# A minibinder against a sigma-70 region 4 domain protein

The target is an RNA polymerase sigma-70 region 4 domain-containing protein from Bacteroidota, and the sequence shown may be a single domain of it. The binding site is a mostly helical surface with both hydrophobic and polar side chains.

Target sequence: MNGNHNELEAFRKNPNHVVSGIYQTCRPKFIGWGKDATRISVHDLADIFQNAVIIMVLNLESGRLSELIGTLCTYLFGIGKNLVQAFRRKQGRIGLPGDEAFPLTRETDAGIEDAMITAETDAQLWSKVDALGEPGRSLIILTYKEGLNSQEIAEVMGYSSPEVVRQLRKRCLDKIRKS

Starting minibinder, 64 residues: MTREEKRRKLKRLAIRNAKRYRRYARKHGLDSEEFYRMFAILLEILIDALRKGLDEAIAILEAL

Co-folded model of the target and the binder:
Amino acid sequence: MNGNHNELEAFRKNPNHVVSGIYQTCRPKFIGWGKDATRISVHDLADIFQNAVIIMVLNLESGRLSELIGTLCTYLFGIGKNLVQAFRRKQGRIGLPGDEAFPLTRETDAGIEDAMITAETDAQLWSKVDALGEPGRSLIILTYKEGLNSQEIAEVMGYSSPEVVRQLRKRCLDKIRKS
Amino acid sequence: MTREEKRRKLKRLAIRNAKRYRRYARKHGLDSEEFYRMFAILLEILIDALRKGLDEAIAILEAL
Repeated sequence: MNGNHNELEAFRKNPNHVVSGIYQTCRPKFIGWGKDATRISVHDLADIFQNAVIIMVLNLESGRLSELIGTLCTYLFGIGKNLVQAFRRKQGRIGLPGDEAFPLTRETDAGIEDAMITAETDAQLWSKVDALGEPGRSLIILTYKEGLNSQEIAEVMGYSSPEVVRQLRKRCLDKIRKS
Repeated sequence: MTREEKRRKLKRLAIRNAKRYRRYARKHGLDSEEFYRMFAILLEILIDALRKGLDEAIAILEAL
């Protein structure tokens, strides 16, 4: 949390330095987690982590994520966990209860959504969500804590279509980024 | 192609090129520092191309 804005600025100024730090500290944590949480080999976990770094760079530079709510490592864990689940789907299912109950998010939404998920215990982030007021606060909570899709949110909150929900949610995330 | 389709293609190309770099590093026994430097160069090229636009980034990665 402390230094989140500094990490993004540091990446823009000197990506090589930031990547070196990521490989020194974040990569061992990710591989260690993956070894404990999955049956995926260290070789494949390392490949997954490198792919997560590429996706992070694409999201940061193509404008998909212009503000970092958590740390870069927290953000990379979100991407890496999604890639782990995609890897497991290609290998076929392993009958592990609980893992099957939470399908992965879509690739194109990994950036901001993963940051919201990984930062959900962050008091500063949730203070910004509270400051949105209604309906923005409820929209974010239903999306990221309750896991409702846009159609479900439209039904619960009384909107005419899921497209309206998607537009309002984008505005809410933009406000959180700016604040 | 739409902007989102271009973005997905760029992701696939970037991952494919990174896989070639991983294979190269393993084949030639590069240590962690050598590998990191190669990967950092790829990222720098990708970042520079992205700042020019998605079409340019795709073209550069297709040529690699």

Structures and outcomes are computed, not measured, with each effect drawn from comparing predicted interfaces. Each mutant is made from, and judged against, the best design so far, called the reference.

## Along the binder's first two helices

Q: Binder A14 (helix 1) grazes target I54, and binder L43 (helix 2) rests on target V19. Could you tell me whether A14V with L43I improves affinity?

A: No, predicted affinity drops sharply, and the starting design remains the reference. The mutant has no reliable placement on the target, so contacts cannot explain the loss, and neither change can be blamed alone.

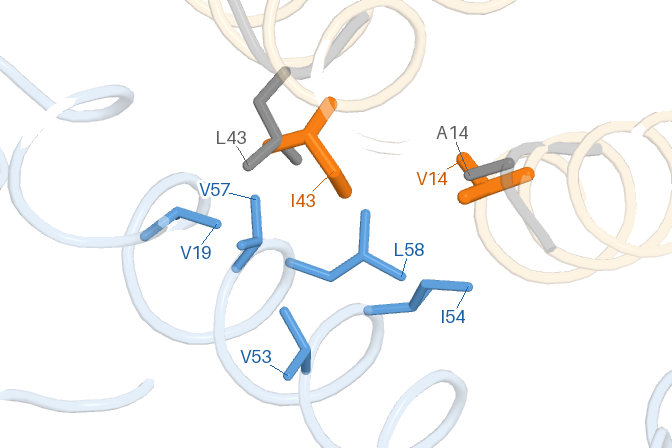
L43I and A14V beside target V19, V53, I54, V57 and L58, with old side chains gray, new ones orange and target residues blue. In every panel, a dashed line is a polar contact in that particular model; the discussion ignores those that don't recur across predictions.

Q: Binder I47, in helix 2, nestles among target F11, P15, V57 and E61. Suppose I47Y were present. Would this become a poorer binder?

A: Yes, a poorer one is predicted, so I47 stays. The bound arrangement becomes uncertain. Tyrosine may be too long, or too polar at its tip, for this largely hydrophobic spot.

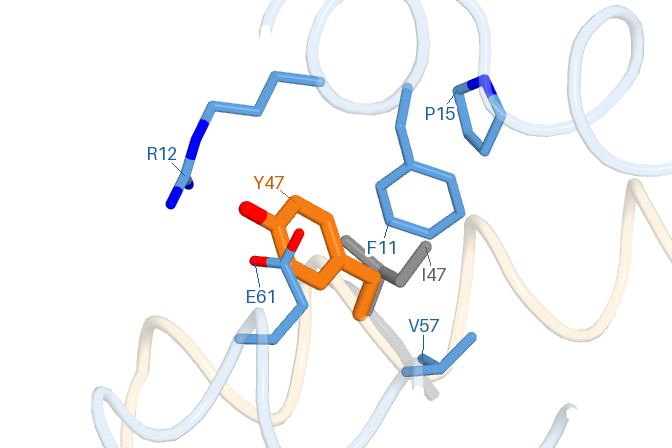
I47Y laid onto the reference pose, with target F11, R12, P15, V57 and E61.

Q: Binder R26 (helix 1) lies against target H43, hydrogen-bonds to it and forms a salt bridge with target D47. Binder Y36 (helix 2) skims target N16, V19 and S20. How is binding affected by R26Y with Y36S?

A: Negatively, in the prediction, and neither is kept. The binder shifts, leaving Y26 just brushing target H43 and S36 just brushing target Y23. Tyrosine cannot replace arginine's salt bridge, which may matter, though removing the ring at position 36 could also contribute.

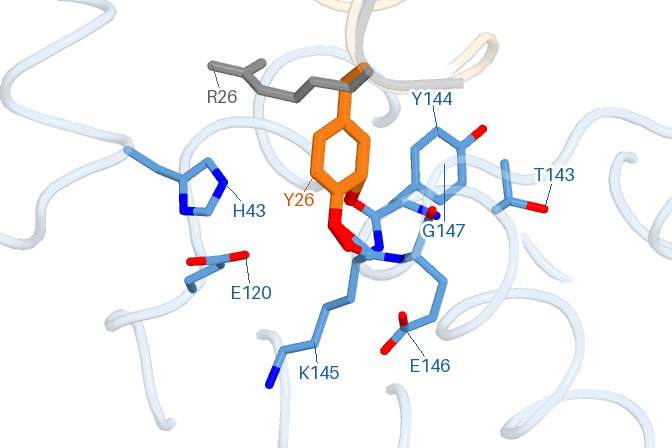
R26Y near target H43, with the old binder laid onto the new pose.

Q: Binder R7, in helix 1, hydrogen-bonds to target S62 and leans on target R64, another positive residue. Does R7K improve affinity?

A: No, predicted affinity is steady, and the reference is unchanged. The binder moves, and K7 hardly reaches target S62. Perhaps losing the hydrogen bond is offset by less repulsion from target R64.

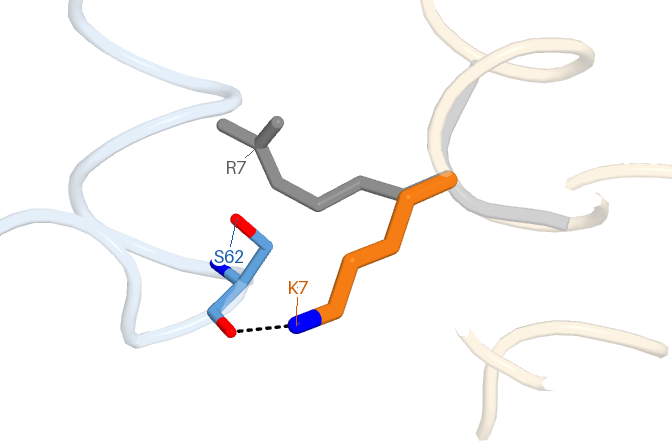
R7K near target S62, with the old binder laid onto the new pose.

Q: Binder L46, in helix 2, sits against target L58. Suppose L46F were present. Would binding be poorer?

A: Yes, it is computed to be poorer, and L46 stays. No dependable complex emerges. Both side chains are hydrophobic, so the rigid ring's size or shape is a plausible cause.

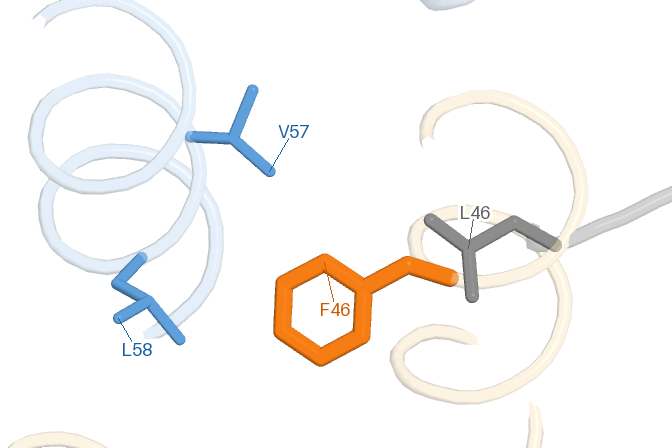
L46F with target V57 and L58.

## Around target Q50 and L58

Q: Binder F39, in helix 2, contacts target Y23, Q50, V53 and I54. How is binding affected by F39E?

A: Positively, by a large predicted margin, and this mutant becomes the reference. E39 packs only against target Q50, while binder L43 leaves target V19 for Y23, V53 and I54. Binder L10 loses target L58, and binder F35 loses target Q50. Removing the ring apparently lets L43 take over the hydrophobic patch, with glutamate suiting its polar border.

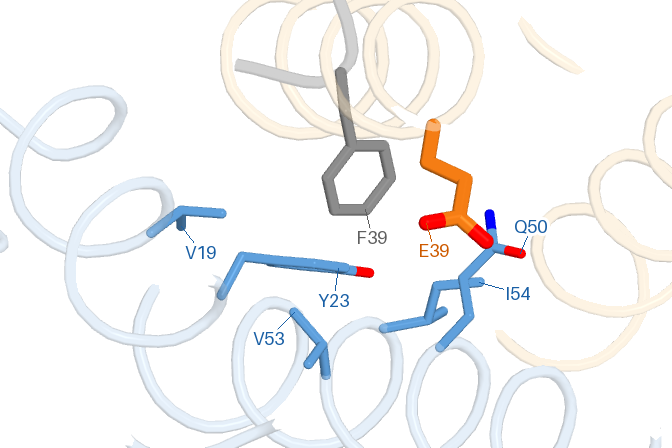
F39E with target V19, Y23, Q50, V53 and I54.

Q: Binder K11, in helix 1, lies across target I55 and L58. Could you say whether K11N improves affinity?

A: No, modelled affinity drops, so K11 stays. N11 still meets target L58 but loses I55. Lysine's long carbon stem probably supplies hydrophobic contact that the shorter asparagine cannot.

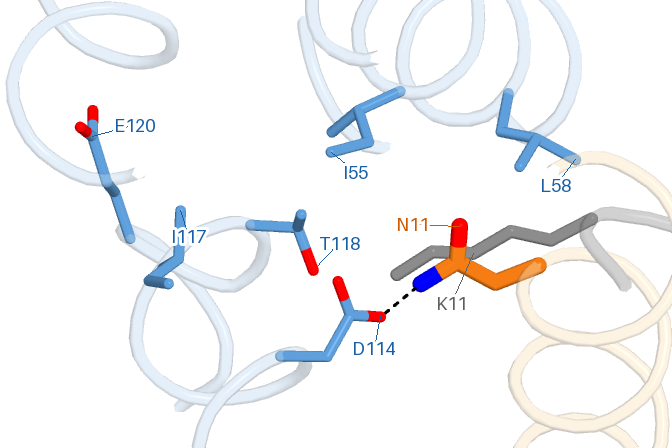
K11N with nearby target residues, including I55 and L58.

Q: In helix 2, binder L42 grazes target Q50, and binder L50 rests on target L58 and E61. Suppose L42M and L50V were present. Would the binder be poorer?

A: Yes, much poorer by prediction, and both are dropped. In a shifted pose, M42 has no lasting target contact, V50 keeps only target E61, and binder L46 loses target V57. Valine may be too short to cover target L58, though its effect is not separated from that of L42M.

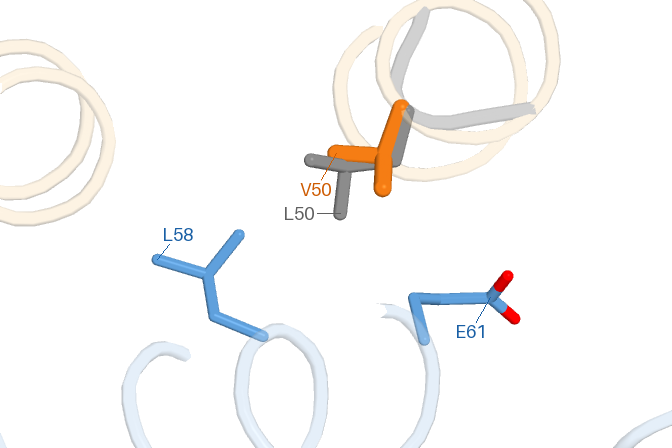
L50V with target L58 and E61, the old binder laid onto the new pose.

Q: Binder E39 lies against target Q50. How is binding affected by E39T?

A: Negatively, with a large predicted loss, so E39 stays. The mutant cannot be placed with confidence. Since threonine also lacks a ring, making room seems to be only part of glutamate's advantage. Its reach, charge or greater ease in a helix may count too.

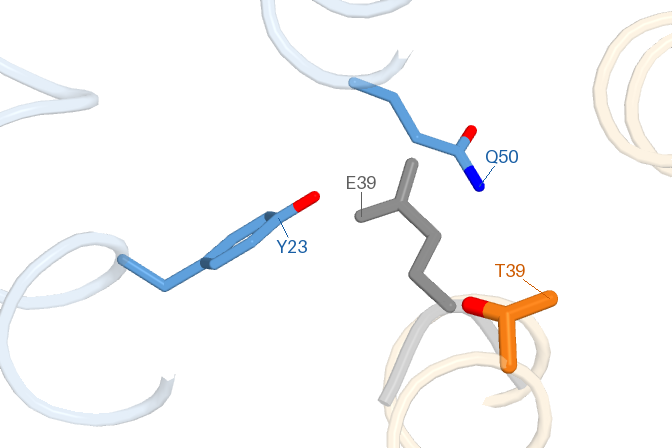
E39T laid onto the reference pose, with target Y23 and Q50.

Q: Binder L43 touches target Y23, V53 and I54, while binder L61 (helix 3) has no consistent target contact. Does L43I with L61I improve affinity?

A: Yes, predicted affinity improves, and both changes enter the reference. The binder resettles, with I43 adding target V19 and Q50 and I61 still off the interface. Binder L10 and A14 gain packing on target L58 and I54 respectively, although binder R22 and R26 give up some polar contacts.

Branched isoleucine may fit the patch better, but L61I could share the credit. L43I also appears in the earlier losing pair, where A14V or the presence of F39 may make the difference.

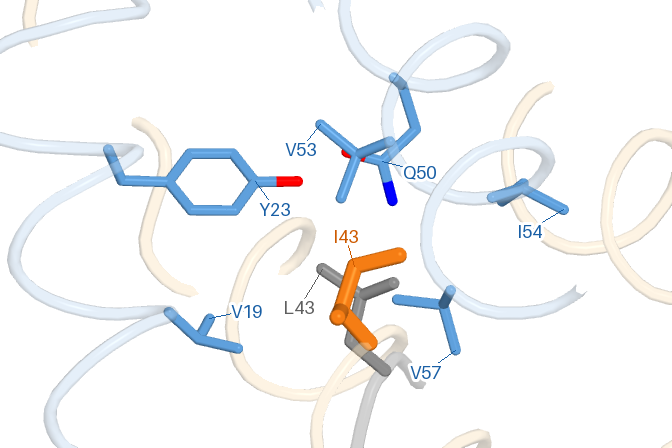
L43I with target V19, Y23, Q50, V53, I54 and V57.

## Around target D47, N51 and N16

Q: Binder K19 (helix 1) makes no lasting target contact, and binder L50 meets target L58 and E61. Suppose K19H and L50Y were present. Would binding be poorer?

A: No, it is predicted to be about as good as before, and the reference stands. As the pose shifts, H19 meets target D47 and hydrogen-bonds to target N51, and Y50 adds target S62. Binder E33 loses target R27 and I31, and binder R22 loses a hydrogen bond to the backbone of target H43, so gains and losses may cancel.

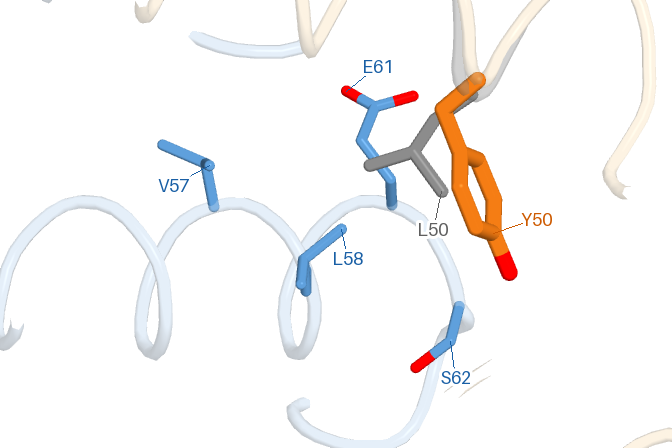
L50Y with target V57, L58, E61 and S62.

Q: In helix 1, binder I15 touches target N51 and I54. Binder R22 lies against target A46 and D47, forms a salt bridge with D47, hydrogen-bonds to the backbone of target H43 and sits near the positive target R27. How is binding affected by I15F with R22S?

A: Positively, as modelled, and both join the reference. F15 keeps the old contacts and adds target I55, while S22 hydrogen-bonds to target D47. Binder D31 and E33 lose contacts. Wider hydrophobic coverage, relief from repulsion by target R27, or both could explain the gain.

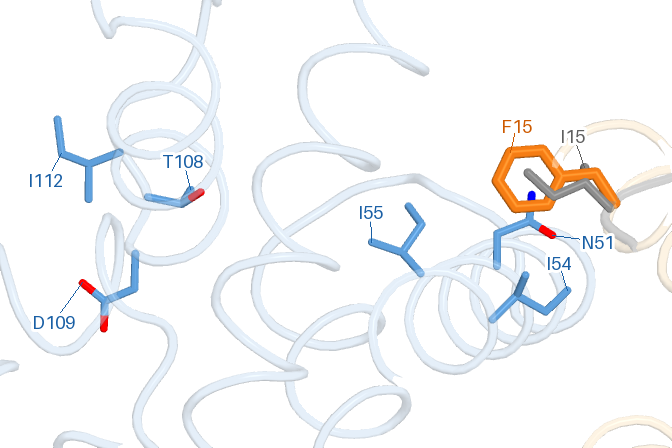
I15F with nearby target residues, including N51, I54 and I55.

Q: In helix 2, binder L42 skims target Q50, and binder E44 rests on target N16. Could you tell me whether L42N with E44S improves affinity?

A: No, computed affinity is steady, and neither is adopted. N42 still only skims target Q50, S44 hydrogen-bonds to target N16, and binder E39 comes near the similarly charged target D47. Both positions seem peripheral enough to accept small polar residues.

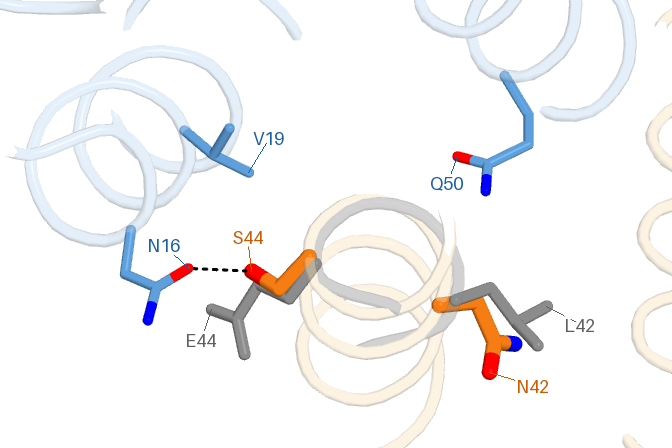
E44S and L42N with target N16, V19 and Q50, the old binder laid onto the new pose.

Q: Binder A14 now packs against target I54, and binder E44 against target N16. Suppose A14I and E44F were present. Would this be a poorer binder?

A: Yes, a poorer one is expected, so the reference holds. I14 keeps target I54 and F44 adds target V19, but binder L10 loses target L58 and binder L46 loses target I54. Bulk at position 14 may disturb neighbouring packing. That would fit the A14V mutant too, although neither enlargement is tested alone.

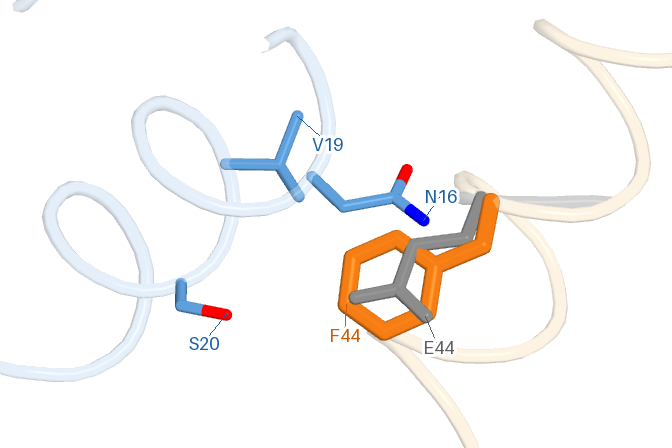
E44F with target N16, V19 and S20.

## Beside target Y23 and R27

Q: Binder F15 covers target N51, I54 and I55. Binder E39 now touches target Y23 and Q50, with a backbone hydrogen bond to Q50 and a salt bridge to target R27. Does F15I with E39F improve affinity?

A: No, predicted affinity drops steeply, and neither is kept. The binder shifts, and I15 touches only target N51. F39 covers target Y23, Q50, V53 and I54 but has no salt bridge, and binder A40 and I43 lose target Y23. The ring probably competes with I43 for the patch, and F15I may add to the loss.

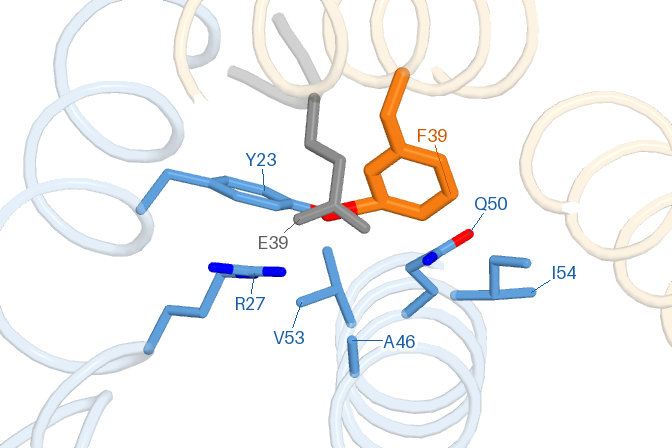
E39F with target Y23, R27, A46, Q50, V53 and I54.

Q: Binder R7 hydrogen-bonds to the backbone of target L58 and lies near target R64, while binder E39 engages target Y23, R27 and Q50. Suppose R7L and E39F were present. Would binding be poorer?

A: Yes, far poorer in the prediction, and the reference is retained. In a shifted pose, L7 rests on target S62. F39 again trades the salt bridge for target V53 and I54, and binder I43 loses target Y23 and Q50. E39F is the likelier cause, since it reverses a change that helps on its own, but R7L is not tested separately.

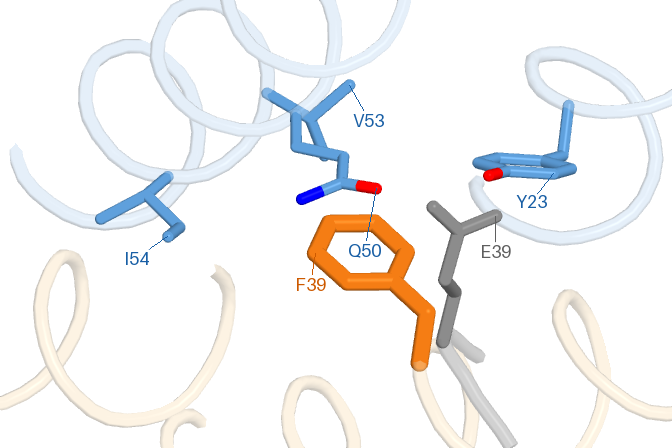
E39F with target Y23, Q50, V53 and I54, the old binder laid onto the new pose.

Q: Binder E39 contacts target Y23 and Q50 and pairs with target R27. How is binding affected by E39L?

A: Negatively, as computed, so E39 stays. L39 still packs against target Y23 and Q50, but the salt bridge and backbone hydrogen bond are gone. Binder I43 and R51 also lose contacts, while binder Y36 gains a hydrogen bond to target R27. Leucine is close to glutamate in size, which suggests that charge or polarity matters here.

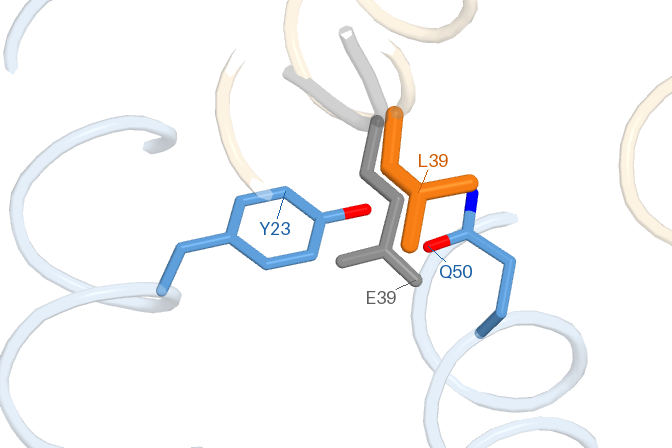
E39L with target Y23 and Q50, the old binder laid onto the new pose.

## The whole interface

The best design carries I15F, R22S, F39E, L43I and L61I. It is predicted to bind far better than the start, with a confidently modelled interface.

Final sequence: MTREEKRRKLKRLAFRNAKRYSRYARKHGLDSEEFYRMEAILIEILIDALRKGLDEAIAIIEAL

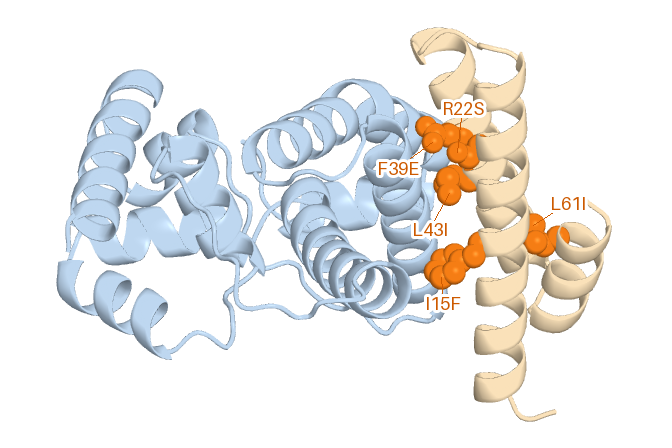
The final complex, with the target pale blue, the binder pale orange and side chains that differ from the start as orange spheres.

The predictions favor an aliphatic ridge on binder helix 2. Binder I43 covers target V19, Y23, Q50, V53 and I54, and binder L46, I47 and L50 extend the packing across target F11, P15, V57 and L58. From helix 1, they favor a long side chain at binder position 11 against target L58 and, as a pair, aromatic F15 over target I54 and I55 with small, polar S22 beside target D47.

Around that core, the favored design matches the target's charges. The clearest preference is for glutamate at binder position 39, beside target Q50 and R27. Binder E4 and R51 also pair with target R64 and E61 respectively, though neither is varied.

The predictions argue against phenylalanine, leucine or threonine at binder position 39, against the aromatic changes L46F and I47Y, and against shortening K11 to asparagine. Less firmly, since the evidence comes from paired changes, they favor keeping binder position 14 small, retaining R26 and Y36, and avoiding a side chain shorter than leucine at position 50.